How does a small protein grip a surface where arginine, lysine and histidine sit beside oily isoleucine and leucine? Polar groups shed water reluctantly unless offered partners, while hydrocarbon needs a close fit. This largely helical site belongs to a TerB family tellurite resistance protein from Gammaproteobacteria, possibly one domain of it. All structures and binding effects here are model predictions, not experimental findings.

Target: MRGWLKGLNSGRTVCPQQDQRRAAAALMYEVARADGQWQESESRALIQRMAARWQLTGEDAEALLDEARHTAENATDYHELIRTLRQWQPEERRDLIIDMWAVAHADGEVHPQEEYVIRKVGDLLYVAHSDFIRGKLGNV

Starting binder: MSEYLKELKKKFEYYYENGQIEEAMKLVEKMYEYNGLEKLDFKSEKDKDLREIFSKEPEALKEFVDDFFERQ

The two are predicted to dock like this:
């Protein structure tokens, strides 16, 4: 009971899966604010995608959104977020790109700044071109 | 861009402009094959969703191809 008690006394337990989900949620948040506007429809879409993707309750998805907002607002760029996600399987990275597009589509229009962020993340995560386009077309 | 891809692009534009969307989609499969990208097969279960989209909304197929060549 000795070594891992120190982790409890540090006041925080680090979980790689939770760090990855937070990074992914932060990237989805960056898409939603890429045009300088934060909309209720985008917030709802982000929460719904996280809840569906990771089988979260609405309360847990809202808490994750709050963590993601703080993470994104404190970041100077998203390269650290991308590094955290490079250990994901290709399917998980594809799913992120699909979810980012779903957030961008939430208000019925995709702005150039939103597409730019999604394209950059997809390139850095080596997401298949066909999967990037599936998200862009909105039928996934 | 290789001369083969330029030829495929010209053929795509011909079929697309004439409403021959199935033939245009076959050219897209060849573009993917040539570039060594993931296998694209519009008749497979994996990619039939894209085939259905392109058949109903041919403008989406043009957008797909434009994006492919923008990345070259």
């Amino acid at each position: 009971m000795r070594g891992w008690l120190k982790g409890l006394n540090s006041g925080r337990t680090v979980c790689p899966q939770q760090d990855q989900r937070r990074a992914a949620a932060a990237l989805m948040y960056e898409v939603a604010r890429a045009d300088g506007q934060w909309q209720e429809s985008e917030s709802r879409a982000l929460i719904q995608r996280m809840a569906a993707r990771w089988q979260l309750t609405g309360e847990d998805a809202e808490a994750l959104l709050d963590e993601a907002r703080h993470t994104a607002e404190n970041a100077t760029d998203y390269h650290e977020l991308i590094r955290t996600l490079r250990q994901w399987q290709p399917e998980e990275r594809r799913d992120l790109i699909i979810d980012m597009w779903a957030v961008a589509h939430a208000d019925g229009e995709v702005h150039p700044q939103e597409e730019y962020v999604i394209r950059k993340v997809g390139d850095l995560l080596y997401v298949a071109h066909s999967d990037f386009i599936r998200g862009k077309l909105g039928n996934v | 861009m290789s001369e083969y891809l330029k030829e495929l692009k010209k053929k795509f534009e011909y079929y697309y402009e004439n409403g021959q969307i199935e033939e245009a989609m076959k050219l897209v499969e060849k573009m993917y094959e040539y570039n060594g990208l993931e296998k694209l097969d519009f008749k497979s279960e994996k990619d039939k969703d894209l085939r259905e989209i392109f058949s109903k909304e041919p403008e989406a197929l043009k957008e797909f191809v434009d994006d492919f060549f923008e990345r070259q």

Every mutation is in the 72-residue binder, and every residue numbered above 100 is the target's. Each variant is built on and compared with the working design, the best so far.

Problem: If we change aspartate 49 to phenylalanine and phenylalanine 68 to proline, would you predict a stronger or weaker binder?

Solution: Much weaker, with no reliable docking. Asp49, in helix 3, forms a salt bridge with target Arg134 that phenylalanine cannot replace. Phe68 only grazes His129, but proline may disrupt helix 4. Either mutation could be responsible.

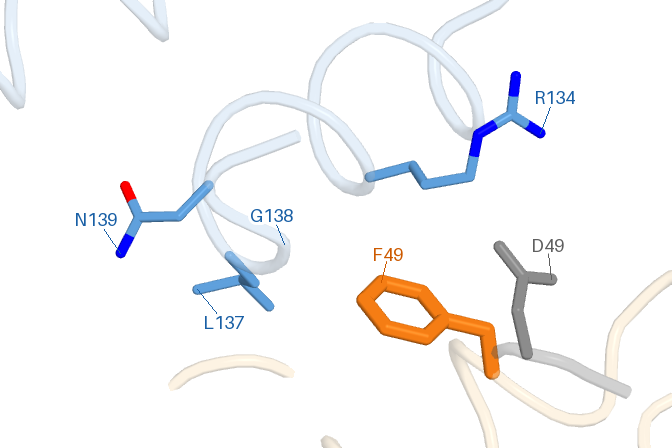
Aspartate 49 to phenylalanine near Arg134 and Leu137, with the old side chain gray, the new one orange and target residues blue. These views use one predicted model apiece and draw its polar contacts as dashes; a bond that most other predictions lack is treated as absent in the text.

Problem: May I ask whether tyrosine 32 to histidine, with glutamate 57 to aspartate, reduces the predicted hold?

Solution: No, the modelled hold becomes far firmer, and this is now the working design. In helix 2, His32 hydrogen-bonds to and packs against target His129, as tyrosine did. Loop position 57 has no lasting contact either way. Binder Glu38 gains a hydrogen bond to the His129 backbone, so perhaps the smaller ring lets its loop settle closer.

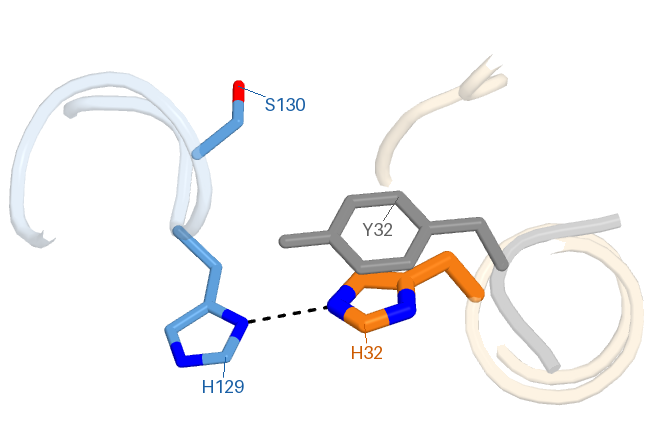
Tyrosine 32 to histidine beside target His129 and Ser130.

Problem: Would alanine 60 to lysine and arginine 71 to leucine change predicted binding?

Solution: Yes, it is predicted to weaken. Both lie in helix 4. Lys60 still rests on target Leu137, as alanine did. Arg71 bridges to Asp123 and lies against His129, though uncomfortably near the positive Arg119. Leucine removes that repulsion but merely brushes Arg119 and His129, probably a poor trade.

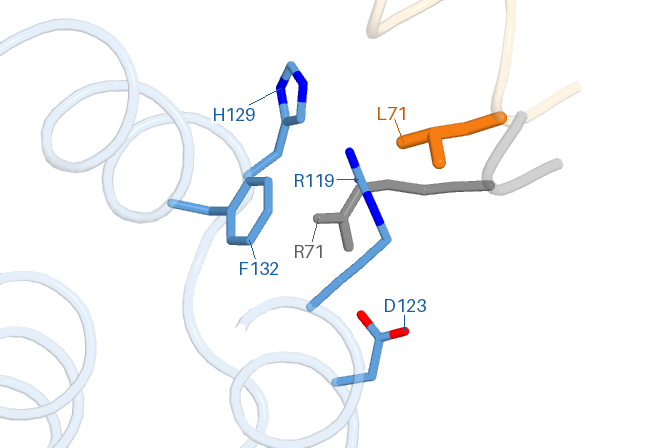
Arginine 71 to leucine among target Arg119, Asp123 and His129.

Problem: Can a variant with leucine 50 to isoleucine and glutamate 70 to lysine out-bind the working design in the model?

Solution: No, it falls far short and finds no dependable pose. Leu50, in helix 3, nestles against target Ser130 and Arg134, and isoleucine's earlier branch may spoil that fit. Glu70 hardly reaches Arg119, but lysine there could repel it.

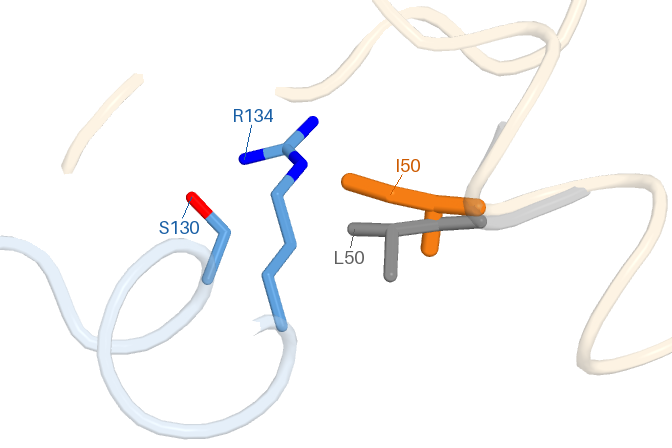
Leucine 50 to isoleucine near target Ser130 and Arg134, overlaid on the earlier pose.

Problem: Do alanine 60 to phenylalanine and phenylalanine 68 to tyrosine cost us any predicted binding?

Solution: Yes, a great deal is predicted lost, and placement becomes uncertain. Ala60 already touches target Leu137, so a rigid ring may crowd it where flexible lysine could bend away. The faint contact of Phe68 with His129 says little about an added hydroxyl.

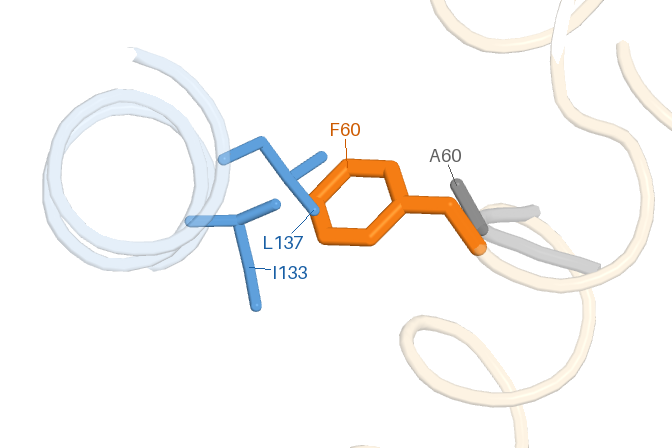
Alanine 60 to phenylalanine near target Ile133 and Leu137, overlaid on the earlier pose.

Problem: With aspartate 47 to serine and arginine 71 to valine, would you expect a stronger or weaker binder?

Solution: Much weaker in the model, which cannot settle on a complex. Loop residue Asp47 pairs with target Arg134, and Arg71 with Asp123. Short, neutral replacements give up those salt bridges, and valine also suits helices poorly.

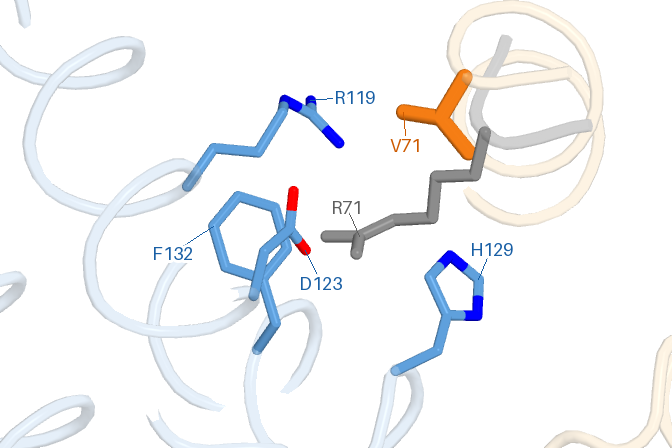
Arginine 71 to valine near target Arg119, Asp123 and His129.

Problem: Do histidine 32 to arginine, glutamate 63 to glutamine, phenylalanine 64 to tryptophan and phenylalanine 68 to arginine loosen the predicted hold?

Solution: Yes, severely; no convincing pose is predicted. Phe64, in helix 4, fits against target His129, Ser130 and Ile133, where tryptophan may be too large. The arginines replace His129's partner His32 and its neighbour Phe68, bringing positive charge toward a basic site, while glutamine forfeits Glu63's salt bridge to Lys136. Blame cannot be apportioned.

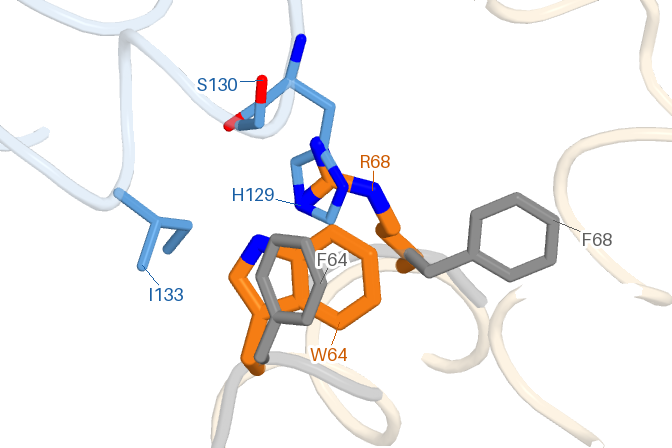
Phenylalanine 64 to tryptophan and phenylalanine 68 to arginine near target His129, Ser130 and Ile133, overlaid on the earlier pose.

Problem: Would glutamate 63 to tyrosine and arginine 71 to histidine make any difference to modelled binding?

Solution: Yes, it is predicted to strengthen, and we carry both forward. Tyr63 trades the salt bridge with target Lys136 for a hydrogen bond and packing; a ring suits lysine's hydrocarbon stem. His71 gives up Asp123 and His129 but hydrogen-bonds to and packs against Arg119, where arginine faced a like charge. Together these apparently outweigh the losses, which include Ala60's contact with Leu137.

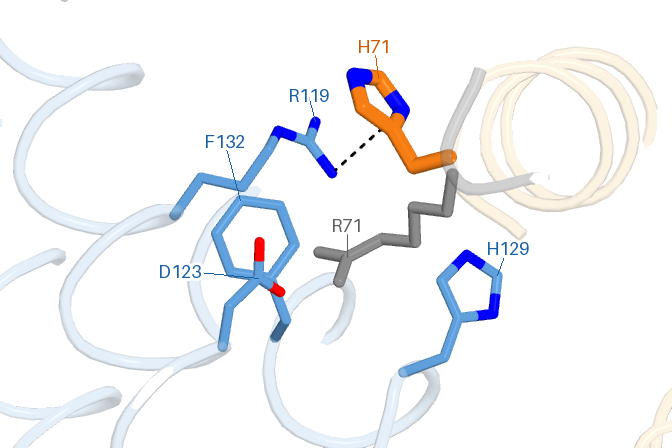
Arginine 71 to histidine among target Arg119, Asp123 and His129.

Problem: Can aspartate 47 to asparagine, with phenylalanine 69 to methionine, beat the working design's predicted binding?

Solution: No, the prediction is roughly a tie, so neither is adopted here. Asn47 replaces the salt bridge to target Arg134 with a hydrogen bond, and binder Asp49 gains packing there. Position 69 stays out of contact. Charge at 47 seems dispensable.

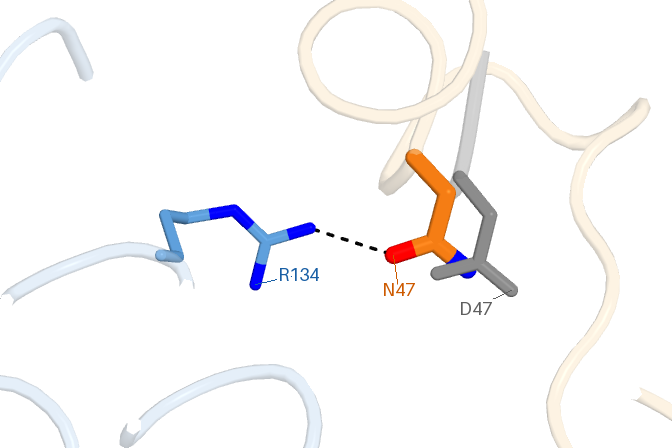
Aspartate 47 to asparagine beside target Arg134.

Problem: Is there a predicted cost to histidine 32 to tyrosine, asparagine 35 to serine, glutamate 38 to aspartate and histidine 71 to arginine?

Solution: Yes, a large computed loss. The shorter Asp38 keeps target Ala128 and the Ser130 side chain but loses the backbone hydrogen bonds to His129 and Ser130. Arg71 regains Asp123 along with the repulsion from Arg119. Tyr32 retains the His129 contacts, and position 35 has no steady partner. The lost backbone bonds plausibly contribute.

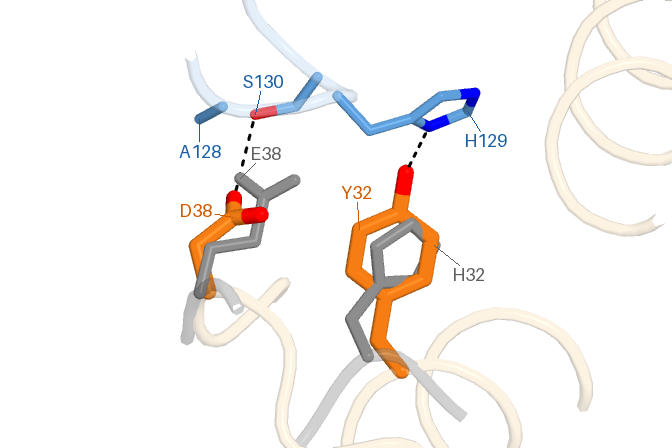
Glutamate 38 to aspartate and histidine 32 to tyrosine near target Ala128, His129 and Ser130.

Problem: Take tyrosine 16 to leucine, glutamate 22 to aspartate, leucine 37 to serine and aspartate 47 to asparagine: is predicted binding stronger or weaker?

Solution: Stronger in the model, and all four enter the working design. Asn47 again hydrogen-bonds to target Arg134 in place of the salt bridge, and Asp49 again gains packing, but that arrangement only tied before. The other mutations, in helix 1, helix 2 and a loop, make no sustained target contact. They may help the fold; the contacts do not explain the gain.

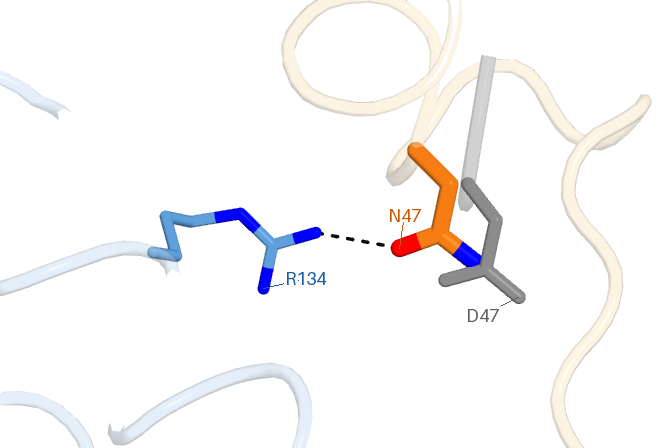
Aspartate 47 to asparagine next to target Arg134.

Problem: Might leucine 50 to glutamate and phenylalanine 68 to leucine reduce the modelled hold?

Solution: Yes, the predicted hold drops sharply, leaving no trustworthy pose. Glutamate near target Arg134 sounds attractive, but Leu50 supplies nonpolar packing there, and a partly buried charge may be costly. Leu68 also removes a ring from the edge of His129.

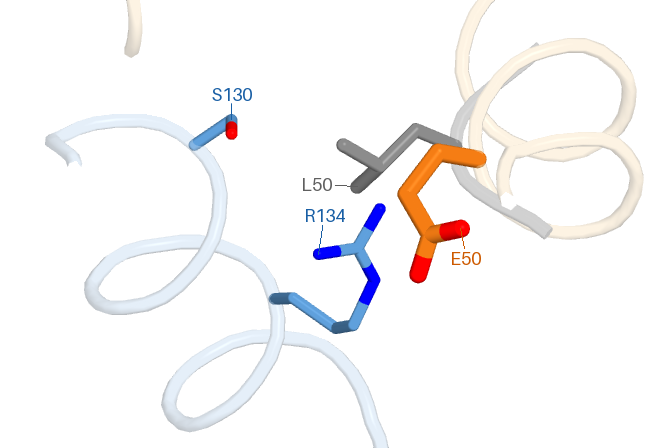
Leucine 50 to glutamate near target Ser130 and Arg134, overlaid on the earlier pose.

Problem: Would serine 55 to glutamine and phenylalanine 69 to methionine alter predicted binding?

Solution: No, the prediction is essentially unchanged, and the working design stands. Neither position, in helices 3 and 4 respectively, steadily touches the target before or after. Binder Phe68 gains packing against His129 without evident benefit.

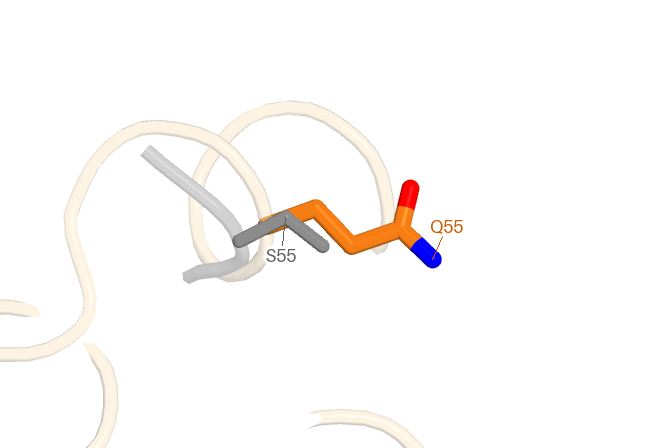
Serine 55 to glutamine, with no target residue close enough to draw.

Problem: Can glutamate 38 to arginine, with tyrosine 63 to arginine, out-bind the working design in the model?

Solution: No, it falls far short, without a credible docking. Glu38 accepts hydrogen bonds from the target backbone at His129 and Ser130, which arginine, a donor, cannot mimic. Arg63 would also put a positive charge where tyrosine lies against Lys136.

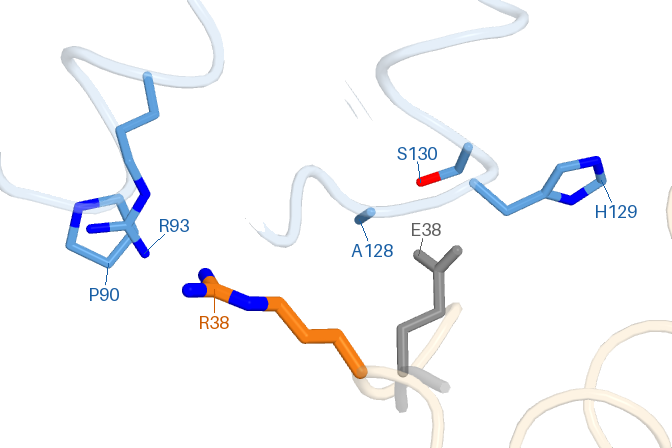
Glutamate 38 to arginine near target Ala128, His129 and Ser130, overlaid on the earlier pose.

Problem: Do asparagine 47 to aspartate and phenylalanine 64 to arginine cost any predicted binding?

Solution: Yes, the predicted loss is large, with no settled pose. Aspartate 47 paired with target Arg134 in earlier working designs, so suspicion falls on Arg64, which substitutes a charge for the ring covering His129, Ser130 and Ile133.

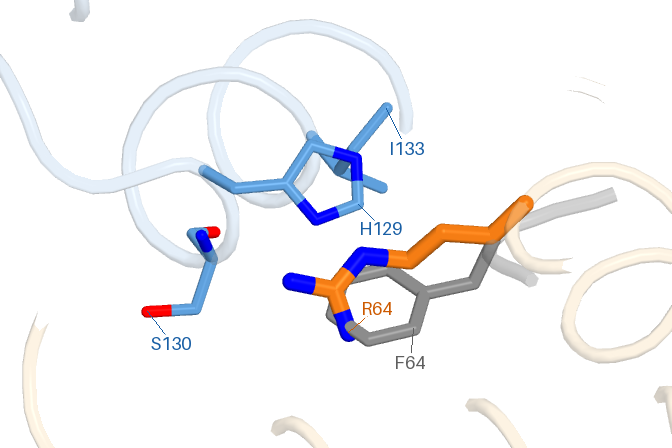
Phenylalanine 64 to arginine near target His129, Ser130 and Ile133, overlaid on the earlier pose.

Problem: After aspartate 49 to tryptophan and phenylalanine 64 to threonine, would you predict a stronger or weaker binder?

Solution: Much weaker, and the model cannot place it reliably. Tryptophan cannot keep Asp49's salt bridge to target Arg134, and threonine is probably too small to fill Phe64's place against Ile133.

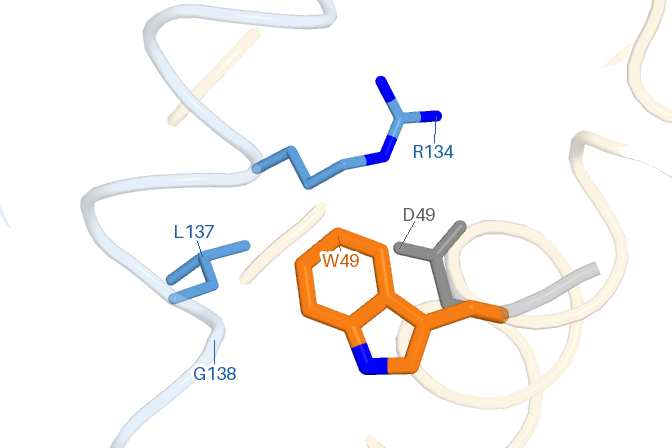
Aspartate 49 to tryptophan near target Arg134 and Leu137, overlaid on the earlier pose.

Problem: May I ask whether leucine 40 to tyrosine, asparagine 47 to glutamine, aspartate 49 to tyrosine and isoleucine 53 to leucine reduce the predicted hold?

Solution: Yes, greatly; the modelled complex becomes uncertain. Loop residue Leu40 only skims target Ser130, but Asn47 and Asp49 hold Arg134, and Ile53 rests on Leu137. Again an aromatic replaces the acid at 49, a plausible culprit, though never tested alone.

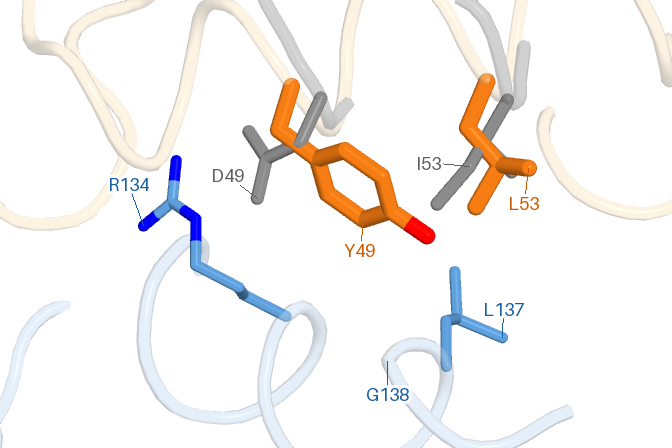
Aspartate 49 to tyrosine and isoleucine 53 to leucine near target Arg134 and Leu137, overlaid on the earlier pose.

Problem: Would glutamate 38 to lysine and phenylalanine 64 to tyrosine leave predicted binding any different?

Solution: Yes, it is predicted to be far weaker. Lys38 keeps target Ala128 but exchanges the hydrogen bonds at His129 and Ser130 for a bond to the Tyr126 backbone. Tyr64 keeps its packing and hydrogen-bonds to His129, while binder His32 loses that residue, perhaps displaced. New packing of Tyr63 on Ile133 and Phe68 on His129 does not compensate.

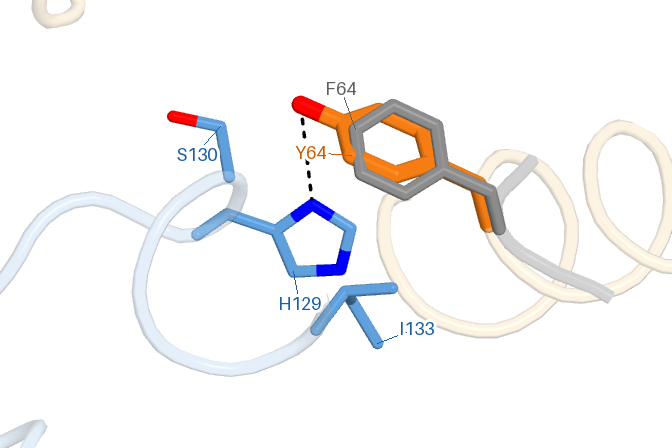
Phenylalanine 64 to tyrosine near target His129, Ser130 and Ile133.

Problem: Can glutamate 38 to aspartate, asparagine 47 to aspartate, aspartate 49 to glutamate and tyrosine 63 to glutamate improve on the working design's predicted binding?

Solution: No, the prediction falls far short. Asp38 keeps the backbone bonds this time but loses the target's Ser130 side chain. Asp47 leaves Arg134, Glu49 scarcely reaches it, and binder Lys46 loses its backbone bond there. Glu63 makes no lasting contact with Lys136. Acids facing bases apparently need the right geometry too.

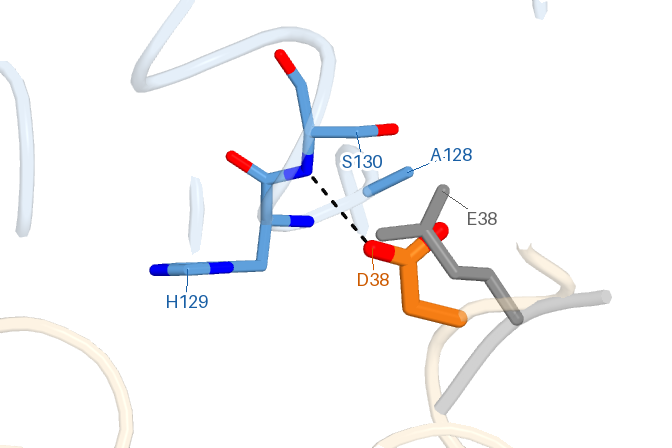
Glutamate 38 to aspartate near target Ala128, His129 and Ser130.

The best design overall carries tyrosine 16 to leucine, glutamate 22 to aspartate, tyrosine 32 to histidine, leucine 37 to serine, aspartate 47 to asparagine, glutamate 57 to aspartate, glutamate 63 to tyrosine and arginine 71 to histidine. It is predicted to bind far better than the starting binder, with a confidently modelled interface.

Final binder: MSEYLKELKKKFEYYLENGQIDEAMKLVEKMHEYNGSEKLDFKSEKNKDLREIFSKDPEALKYFVDDFFEHQ

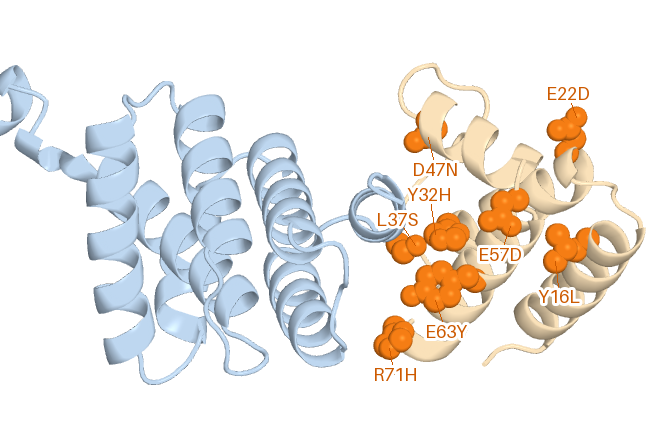
The final complex, with the target pale blue, the binder pale orange and side chains that differ from the start as orange spheres.

What does this target want? Since mutations always came in groups, each preference is an inference. Around target His129 and Ser130, the predictions favor histidine at binder position 32, a glutamate at 38 long enough to reach both backbone and side chain, and phenylalanine at 64, which also covers Ile133. At Arg134 they favor a short acid at 49, leucine at 50 and asparagine or aspartate at 47, supported by the Lys46 backbone. Ile53 and Phe54 supply nonpolar cover for Leu137. Along helix 4 they favor tyrosine at 63 against Lys136 and histidine at 71 against Arg119. Asp67, never varied, bridges to Arg119 and contacts His129 and Ile133, despite lying near the like-charged Glu115.

The predictions disfavor variants with positive charge at 38 or 63, aromatics at 49 or 60, aliphatic side chains at 71, or replacements for Leu50, Phe64 and Phe68. Overall they favor polar groups of the right reach, backed by close packing against the target's long basic side chains.